# Minibinder design review: an XRE family transcriptional regulator

A loop tyrosine, offering both an aromatic face and a hydroxyl group, was the most distinctive residue of this site on the target, an XRE family transcriptional regulator from Bacilli. The binder was a helical miniprotein of 63 residues. All structures and binding outcomes described here were predicted by computer, and none was measured in an experiment.

Target sequence: MDELRSISELRESYCLSQKELAEILGISSKTLWNYEQDSSNIPNAVLSKIMIVFEVKYDQIFLGKKYEKNVLKRQIIFDRAAQLKNSAHDETCATSA

Starting binder: SSLRARLLRRPLKRFKRYIEEQAAEAKKSGSAEAEREVARLERTYERLLEELREEEEEEEEQQ

Modelled complex:
């Protein structure tokens, strides 16, 4: 499963301000800020513009509350840290001959 | 239960609804490209459901 990106993550990856993206999408900056906090109910018309502008598909976008995305992001790092710890342990064992 | 499965439950329901809407639009337009995109989305949805099912089974085994 590919990693999902939130609307704020997409915007930041192209170095856009909320004001700039809101203008591109034809919504107010306040409305965009609200969708970045919780995109669960973002209208499909706005979402379609996001898909076109960022050249992403529906299934590459995280739609939900910012808190929920933050929990998922934290989990990714902790999983990677566990994998790094296991890899370092394996390398140490290999060199102890 | 899987934390990821809990957090994705609502997004998954919206995703299924979106796929149903896109399928209706593709049928109405008759666009082969739209039909292929719908099929791709359906496969992604099914794969995600299977991944979440497997994660829940793994958590149950680790009790």
């Amino acid at each position: 499963m590919d990693e999902l990106r939130s609307i704020s993550e997409l915007r930041e990856s192209y170095c856009l301000s909320q004001k700039e993206l809101a203008e591109i999408l034809g919504i107010s900056s306040k409305t965009l800020w609200n969708y970045e906090q919780d995109s669960s109910n973002i209208p499909n018309a706005v979402l379609s513009k996001i898909m076109i502008v960022f050249e992403v598909k529906y299934d590459q976008i995280f739609l939900g509350k910012k808190y929920e995305k933050n929990v998922l992001k934290r989990q990714i790092i902790f999983d990677r840290a566990a994998q790094l710890k296991n890899s370092a342990h394996d390398e140490t064992c290999a060199t102890s001959a | 239960s899987s934390l990821r499965a809990r957090l994705l439950r609502r997004p998954l329901k919206r995703f299924k609804r979106y796929i149903e809407e896109q399928a209706a639009e593709a049928k109405k337009s008759g666009s082969a490209e739209a039909e292929r995109e719908v099929a791709r989305l359906e496969r992604t949805y099914e794969r995600l459901l299977e991944e979440l099912r497997e994660e829940e089974e793994e958590e149950e085994e680790q009790q």

In the starting model, that tyrosine, target Tyr58, met Arg14, Phe15 and Tyr18 of the binder's first helix. Earlier in the same helix, Leu3, Arg4 and Leu7 lay along a target helix bearing Glu68, Val71 and Leu72. The binder's second helix brought Arg40, Leu41 and Thr44 to the target loop around Lys57 and Asp59, and Leu48 to target Met1.

A script chose the mutations. Each step was made on the best design so far, called the parent, and compared with it.

Step 1. P11V with R14Y gave a large predicted loss, and the variant could not be placed reliably on the target. Binder Pro11 had only grazed target Leu63, whereas binder Arg14 had hydrogen-bonded to target Asn44 and Tyr58 and to the backbone of Ser40 and Ile42. Tyrosine could hardly reproduce that network, although the two mutations were not separated.

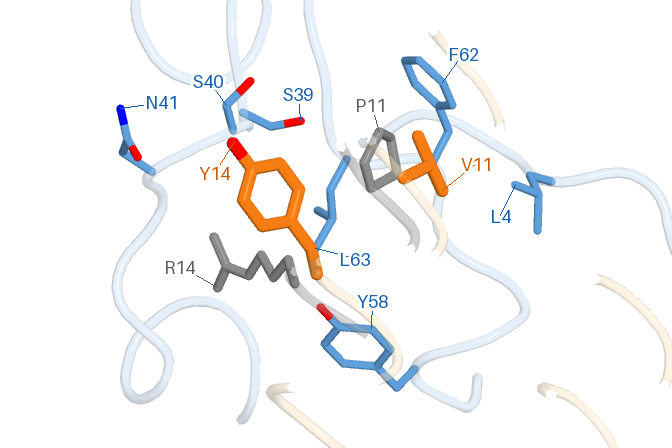
R14Y and P11V laid onto the parent's pose, with old side chains in gray, new ones in orange and target residues, including Ser40, Tyr58 and Leu63, in blue. Only one of the repeated predictions is pictured each time, with dashes for its possible hydrogen bonds; only those that persist from model to model count as bonds in the text.

Step 2. The predicted effect of E51L was strongly negative. Glu51, on the binder's second helix, had made only marginal contact with target Met1, yet with leucine there no dependable binding mode emerged. A polar side chain may have suited the target's amino terminus better, but so faint a contact did not explain the size of the loss.

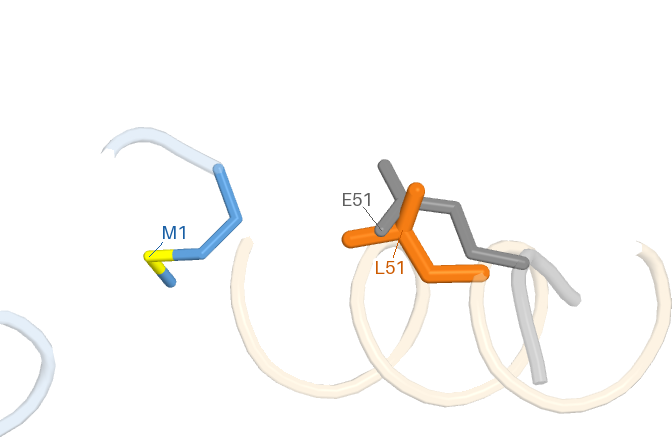
E51L beside target Met1.

Step 3. Y18H led to a large predicted loss. Binder Tyr18 had rested against target Tyr58, and with histidine the arrangement of the complex became uncertain. The smaller, more polar ring was probably a poorer partner for this aromatic surface.

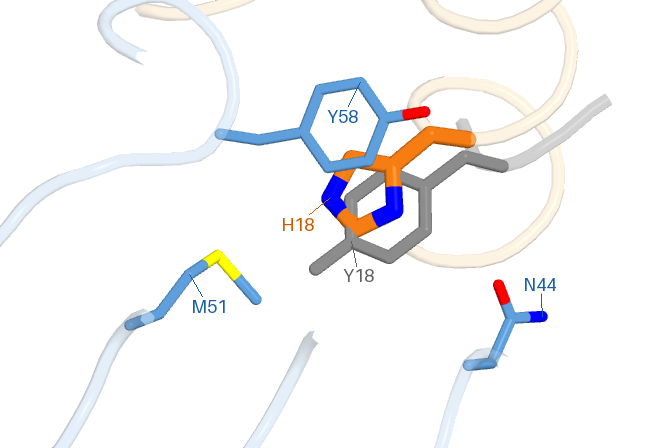
Y18H with target Asn44, Met51 and Tyr58.

Step 4. For R40W, the predicted loss was large. From the second helix, binder Arg40 had lain against target Lys57 and formed a salt bridge with Asp59. Tryptophan brought a rigid, bulky ring and no charge to pair with the aspartate, which may be why the variant found no convincing placement.

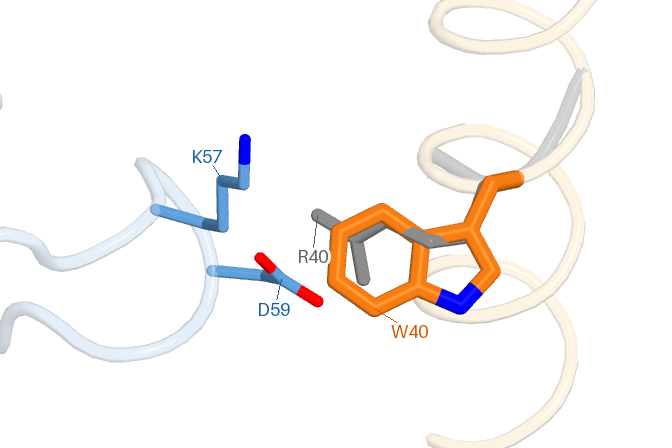
R40W laid onto the parent's pose, near target Lys57 and Asp59.

Step 5. R14K had a negative predicted effect. Lysine kept the hydrogen bonds to target Asn44 and the Ile42 backbone, but lost those to Tyr58 and the Ser40 backbone, along with the contact with Leu63. Elsewhere, binder Arg4, Leu7 and Phe15 gave up some packing, while binder Tyr18 reached target Met51. Positive charge alone seemed insufficient, presumably because arginine's broad guanidinium group could span acceptors that a single amine could not.

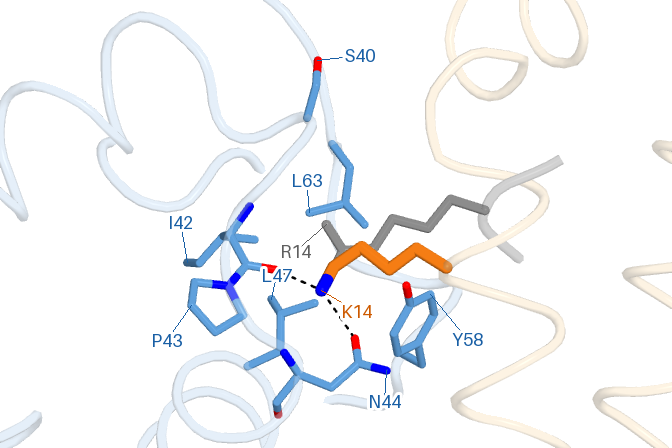
R14K among target Ser40, Ile42, Asn44, Tyr58 and Leu63.

Step 6. Y18F produced a large predicted loss. Removing only the hydroxyl from binder Tyr18 was enough to leave the complex poorly defined. This suggested that the hydroxyl mattered, but the parent had shown only packing against target Tyr58 and no hydrogen bond from this residue, so the contacts did not account for the result.

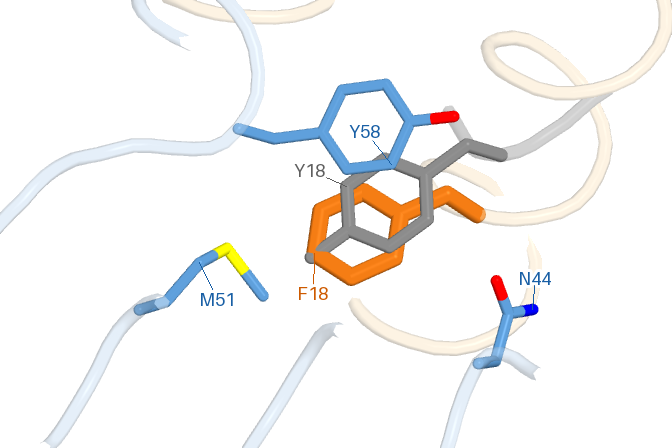
Y18F beside target Asn44, Met51 and Tyr58.

Step 7. Together, L3Q and L7N had a strongly negative predicted effect. Binder Leu3 had touched target Val71, and binder Leu7 had covered Glu68, Val71 and Leu72 on the same target helix. The variant had no trustworthy position. Polar amides were probably ill suited to this largely hydrophobic patch, though either mutation could have dominated.

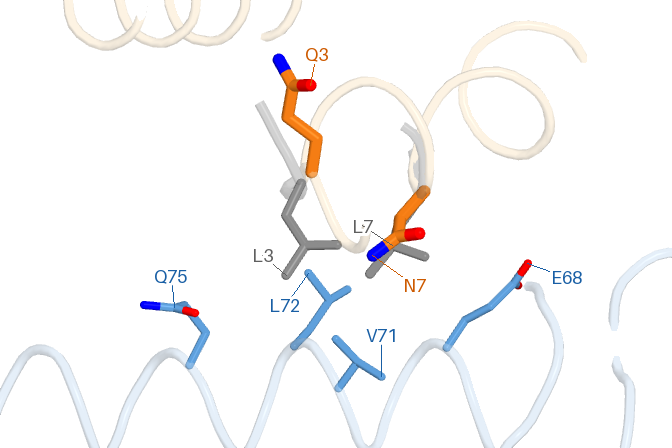
L3Q and L7N laid onto the parent's pose, facing target Glu68, Val71, Leu72 and Gln75.

Step 8. R4M and Y18I brought a large predicted loss, with no reliable model of the complex. Binder Arg4 had leaned on target Leu72, and binder Tyr18 on target Tyr58. Exchanging the flat ring for a branched aliphatic chain was a plausible cause, given steps 3 and 6, but the share due to methionine remained unknown.

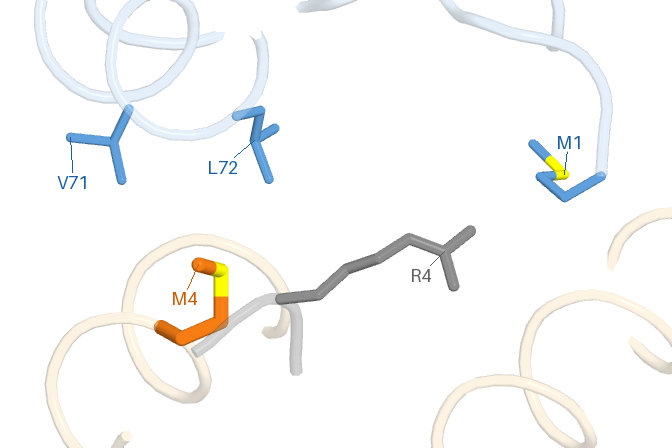
R4M laid onto the parent's pose, near target Met1, Val71 and Leu72.

Step 9. When R14Y was paired with L48F, the predicted effect was strongly negative. The binder lost its well-defined placement, as it had with R14Y in step 1, consistent with a need for the arginine's hydrogen bonds to the target loop. Binder Leu48 had contacted target Met1, and whether a larger ring could fit there was left unresolved.

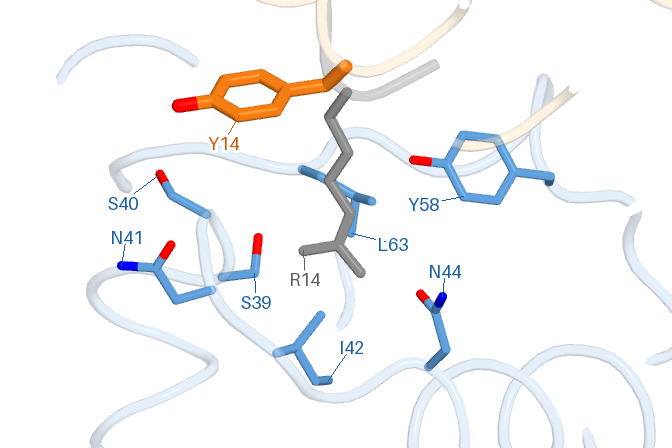
R14Y laid onto the parent's pose, among target Ser40, Ile42, Asn44 and Tyr58.

Step 10. R4F with R40I resulted in a large predicted loss. Hydrophobic side chains replaced the binder arginines that had met target Leu72 in one case and target Lys57 and Asp59 in the other, and the docking became uncertain. Removal of the salt bridge to Asp59 would fit step 4, although this pair did not isolate it. The starting design was still the parent.

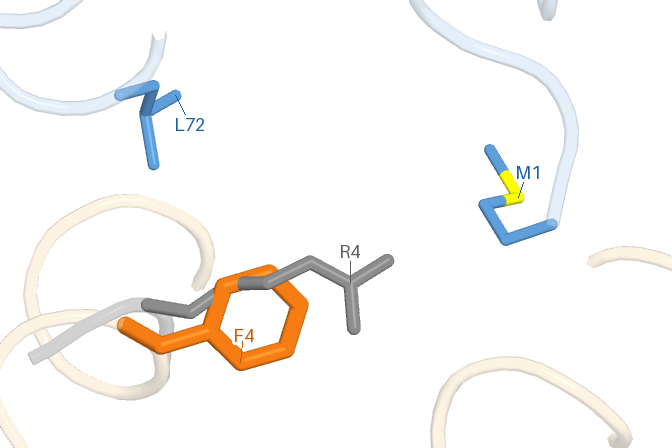
R4F laid onto the parent's pose, beside target Met1 and Leu72.

Step 11. P11Y gave a large predicted gain. Where proline had just brushed target Leu63, binder Tyr11 nestled against target Met1, Leu4 and Leu63 and hydrogen-bonded to the backbone of Tyr58 and Ile61. Tyrosine appeared to fill an underused hydrophobic recess while satisfying its polar backbone groups, and removing proline may also have steadied the first helix. New salt bridges joined binder Arg4 to target Asp2 and binder Arg10 to target Glu68, and binder Leu8 reached target Met1. Binder Leu7, Arg14 and Leu41 each gave up some packing. This variant became the parent.

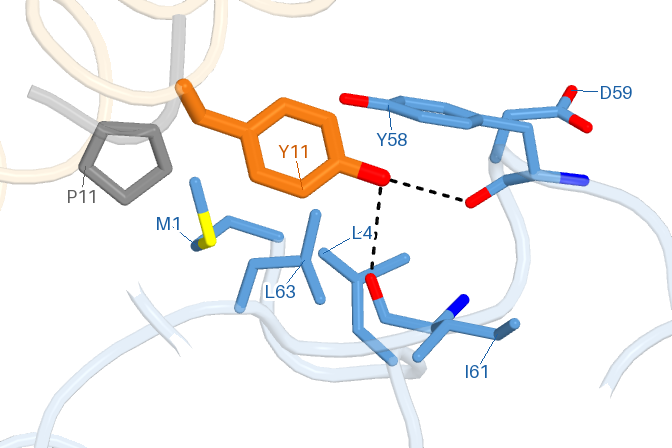
P11Y with target Met1, Leu4, Tyr58, Ile61 and Leu63.

Step 12. The combination of R14Y and R40Y caused a large predicted loss. It removed both the binder arginine that bonded to the target backbone at Ser40 and Ile42 and the one that paired with target Asp59. Even with binder Tyr11 present, no credible complex was obtained, suggesting that the new contacts could not stand in for these polar ones.

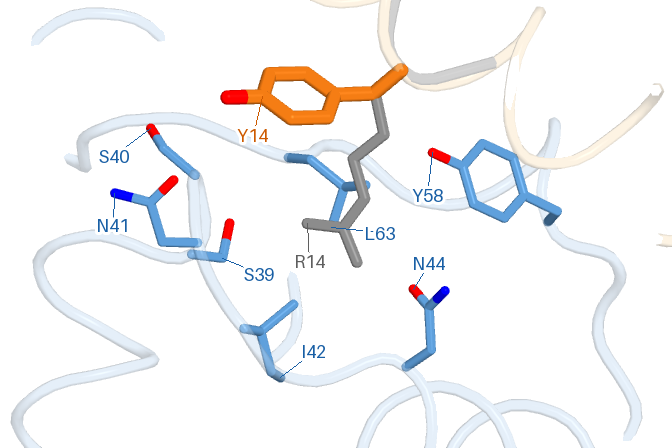
R14Y laid onto the parent's pose, near target Ser40, Ile42, Asn44, Tyr58 and Leu63.

Step 13. With Y11L and Y18R, the predicted effect was strongly negative, and the binder's position was left in doubt. Leucine lacked the reach and the hydroxyl with which binder Tyr11 had engaged the target backbone. Arginine put a charge where binder Tyr18 had lain against target Met51 and Tyr58. Either change could have been responsible.

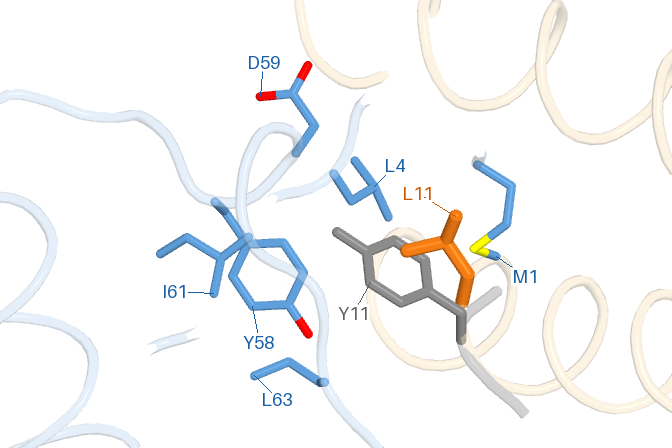
Y11L laid onto the parent's pose, with target Met1, Leu4, Tyr58, Ile61 and Leu63.

Step 14. K16G was essentially neutral in the prediction. Neither lysine nor glycine at this position in the binder's first helix made persistent contact with the target. Glycine usually weakens a helix, but no such cost was evident here, and the parent was kept.

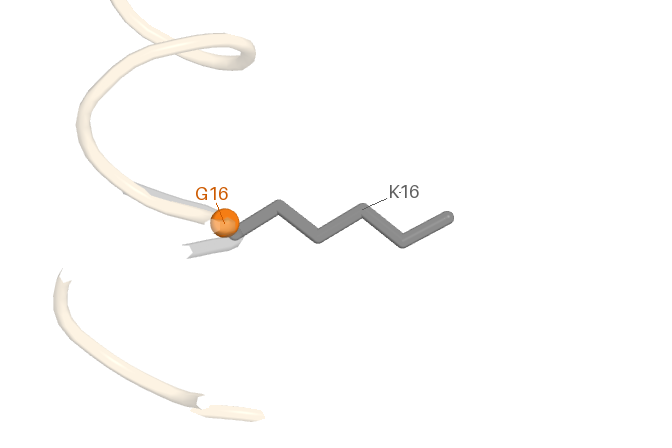
K16G, with no target residue close enough to be drawn.

Step 15. R14H plus Y18F yielded a large predicted loss. Binder His14 still hydrogen-bonded to target Tyr58 and touched Leu63, but no longer bonded to Asn44 or the backbone of Ser40 and Ile42. Binder Phe18 stayed against target Met51 and Tyr58 and added Asn44. Elsewhere, binder Phe15 gained a backbone hydrogen bond with target Tyr58, while binder Arg40 came near the like charge of target Lys57. Histidine's short reach was a likely contributor, but Y18F had been costly by itself in step 6.

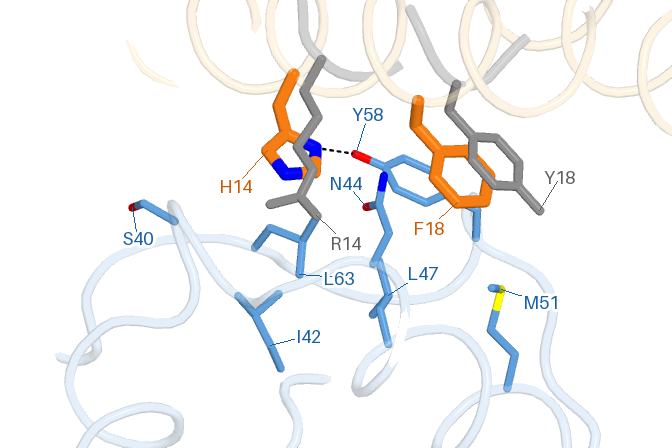
R14H and Y18F among target Ser40, Ile42, Asn44, Met51 and Tyr58.

Step 16. R10K and F15E together came out as a large predicted loss, without a settled binding mode. Binder Arg10 had formed a salt bridge with target Glu68, which lysine could in principle preserve. Binder Phe15 had covered target Tyr58 and Asp59, so glutamate would both remove a ring and put an acid beside an acid. That made F15E the likelier cause, though it was not tested alone.

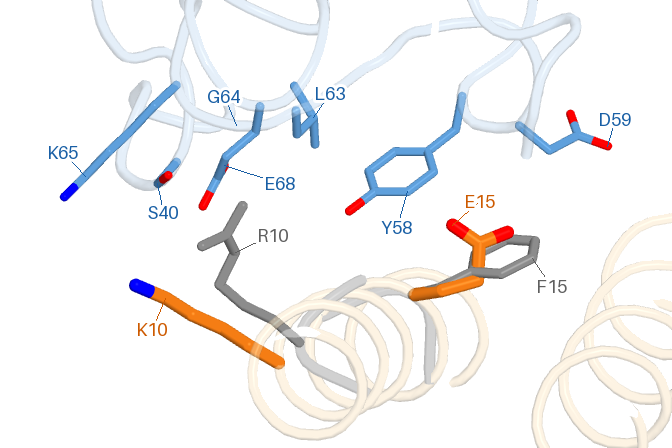
F15E and R10K laid onto the parent's pose, near target Tyr58, Asp59, Lys65 and Glu68.

Step 17. The predicted effect of E37H was strongly negative. Binder Glu37 had only skimmed target Lys57, and histidine made no lasting contact. Around target Asp59, however, the binder lost the Arg40 salt bridge, the Thr44 hydrogen bond and the Phe15 packing. Binder Arg47 paired with that aspartate instead, and binder Tyr18 picked up target Asn44 and Ser48. The interface seemed to have shifted, perhaps because the glutamate's charge had helped position the second helix near the lysine.

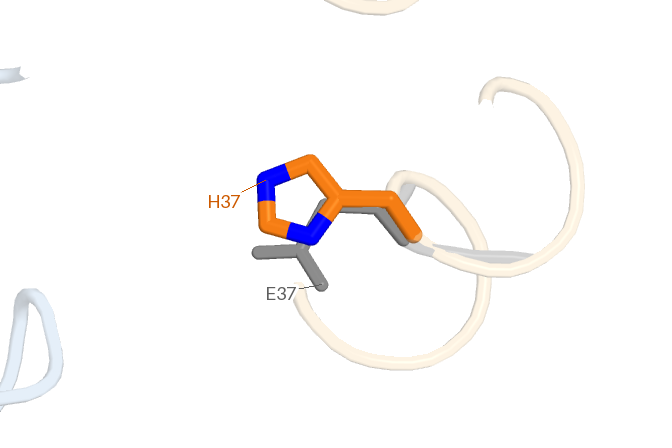
E37H with the parent laid onto the new pose and no target residue close enough to be drawn.

Step 18. L7Y with T44A had a positive predicted effect. Binder Leu7 had contacted target Glu68 and Leu72. Tyrosine kept Leu72, extended to target Met1, Phe62 and Leu63, and hydrogen-bonded to the Leu63 backbone. Binder Ala44 still touched target Asp59 but lacked threonine's hydrogen bond. Target Met1 lost contact with binder Tyr11, while gaining packing from binder Leu48 and a bond to its backbone from binder Glu51. The new tyrosine contacts were the more plausible source of the gain, but neither mutation was isolated. Both were carried forward into the new parent.

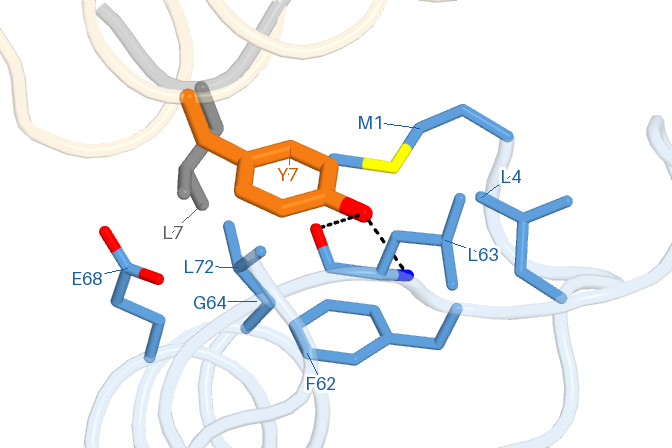
L7Y with target Met1, Phe62, Leu63, Glu68 and Leu72.

Step 19. E58A left predicted binding about the same. This position, late in the binder's second helix, had no sustained contact with the target as either glutamate or alanine. Binder Arg14 regained its packing against target Ile42 without apparent benefit, and the mutation was not retained.

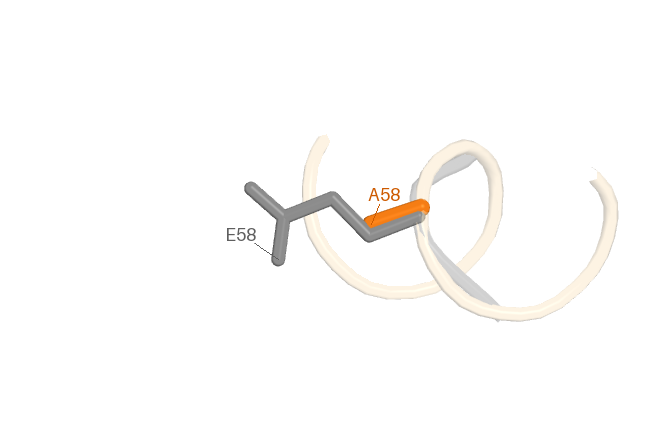
E58A, with no target residue near enough to be shown.

The best design overall came from step 18. It carried L7Y, P11Y and T44A, showed a large predicted gain over the start, and had a confidently modelled interface.

Final binder: SSLRARYLRRYLKRFKRYIEEQAAEAKKSGSAEAEREVARLERAYERLLEELREEEEEEEEQQ

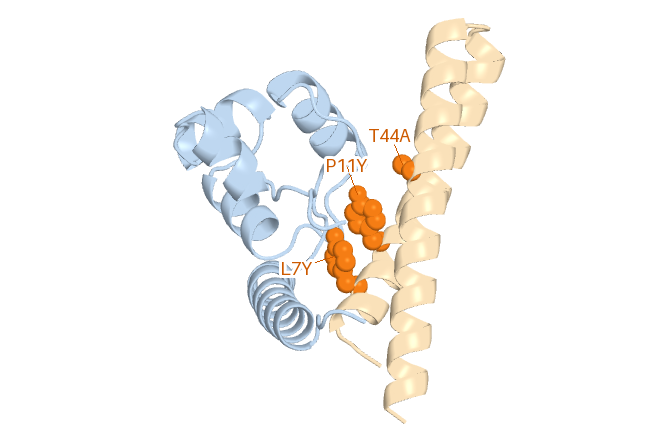
The whole final complex, with the target in pale blue, the binder in pale orange and the side chains changed by L7Y, P11Y and T44A as orange spheres.

The predictions favored a binder whose first helix reached the backbone of the target's loops with long side chains. Tyrosine at binder position 11 had the clearest support, combining hydrophobic contact at target Leu4 and Leu63 with hydrogen bonds to the backbone of Tyr58 and Ile61. Tyrosine at binder position 7 repeated that pattern around target Phe62 and Leu63, although its gain came together with alanine at 44. Binder position 14 favored arginine, which linked target Ser40, Ile42, Asn44 and Tyr58 as even lysine did not. Against target Tyr58, the models preferred tyrosine at binder position 18 over histidine or phenylalanine and, less certainly, a nonpolar ring at 15.

Around this core, the favored design matched charges, with binder Arg40 at target Asp59, binder Glu37 near target Lys57, and binder Arg4 and Arg10 at target Asp2 and Glu68. The predictions argued against replacing binder Arg14 or Arg40 with rings or hydrophobic groups and, from paired mutations only, against polar amides at 3 and 7 or an acid at 15. They also favored keeping binder Glu37 and Glu51, whose light contacts concealed large predicted costs of mutation. The only neutral steps were at binder positions 16 and 58, away from the interface.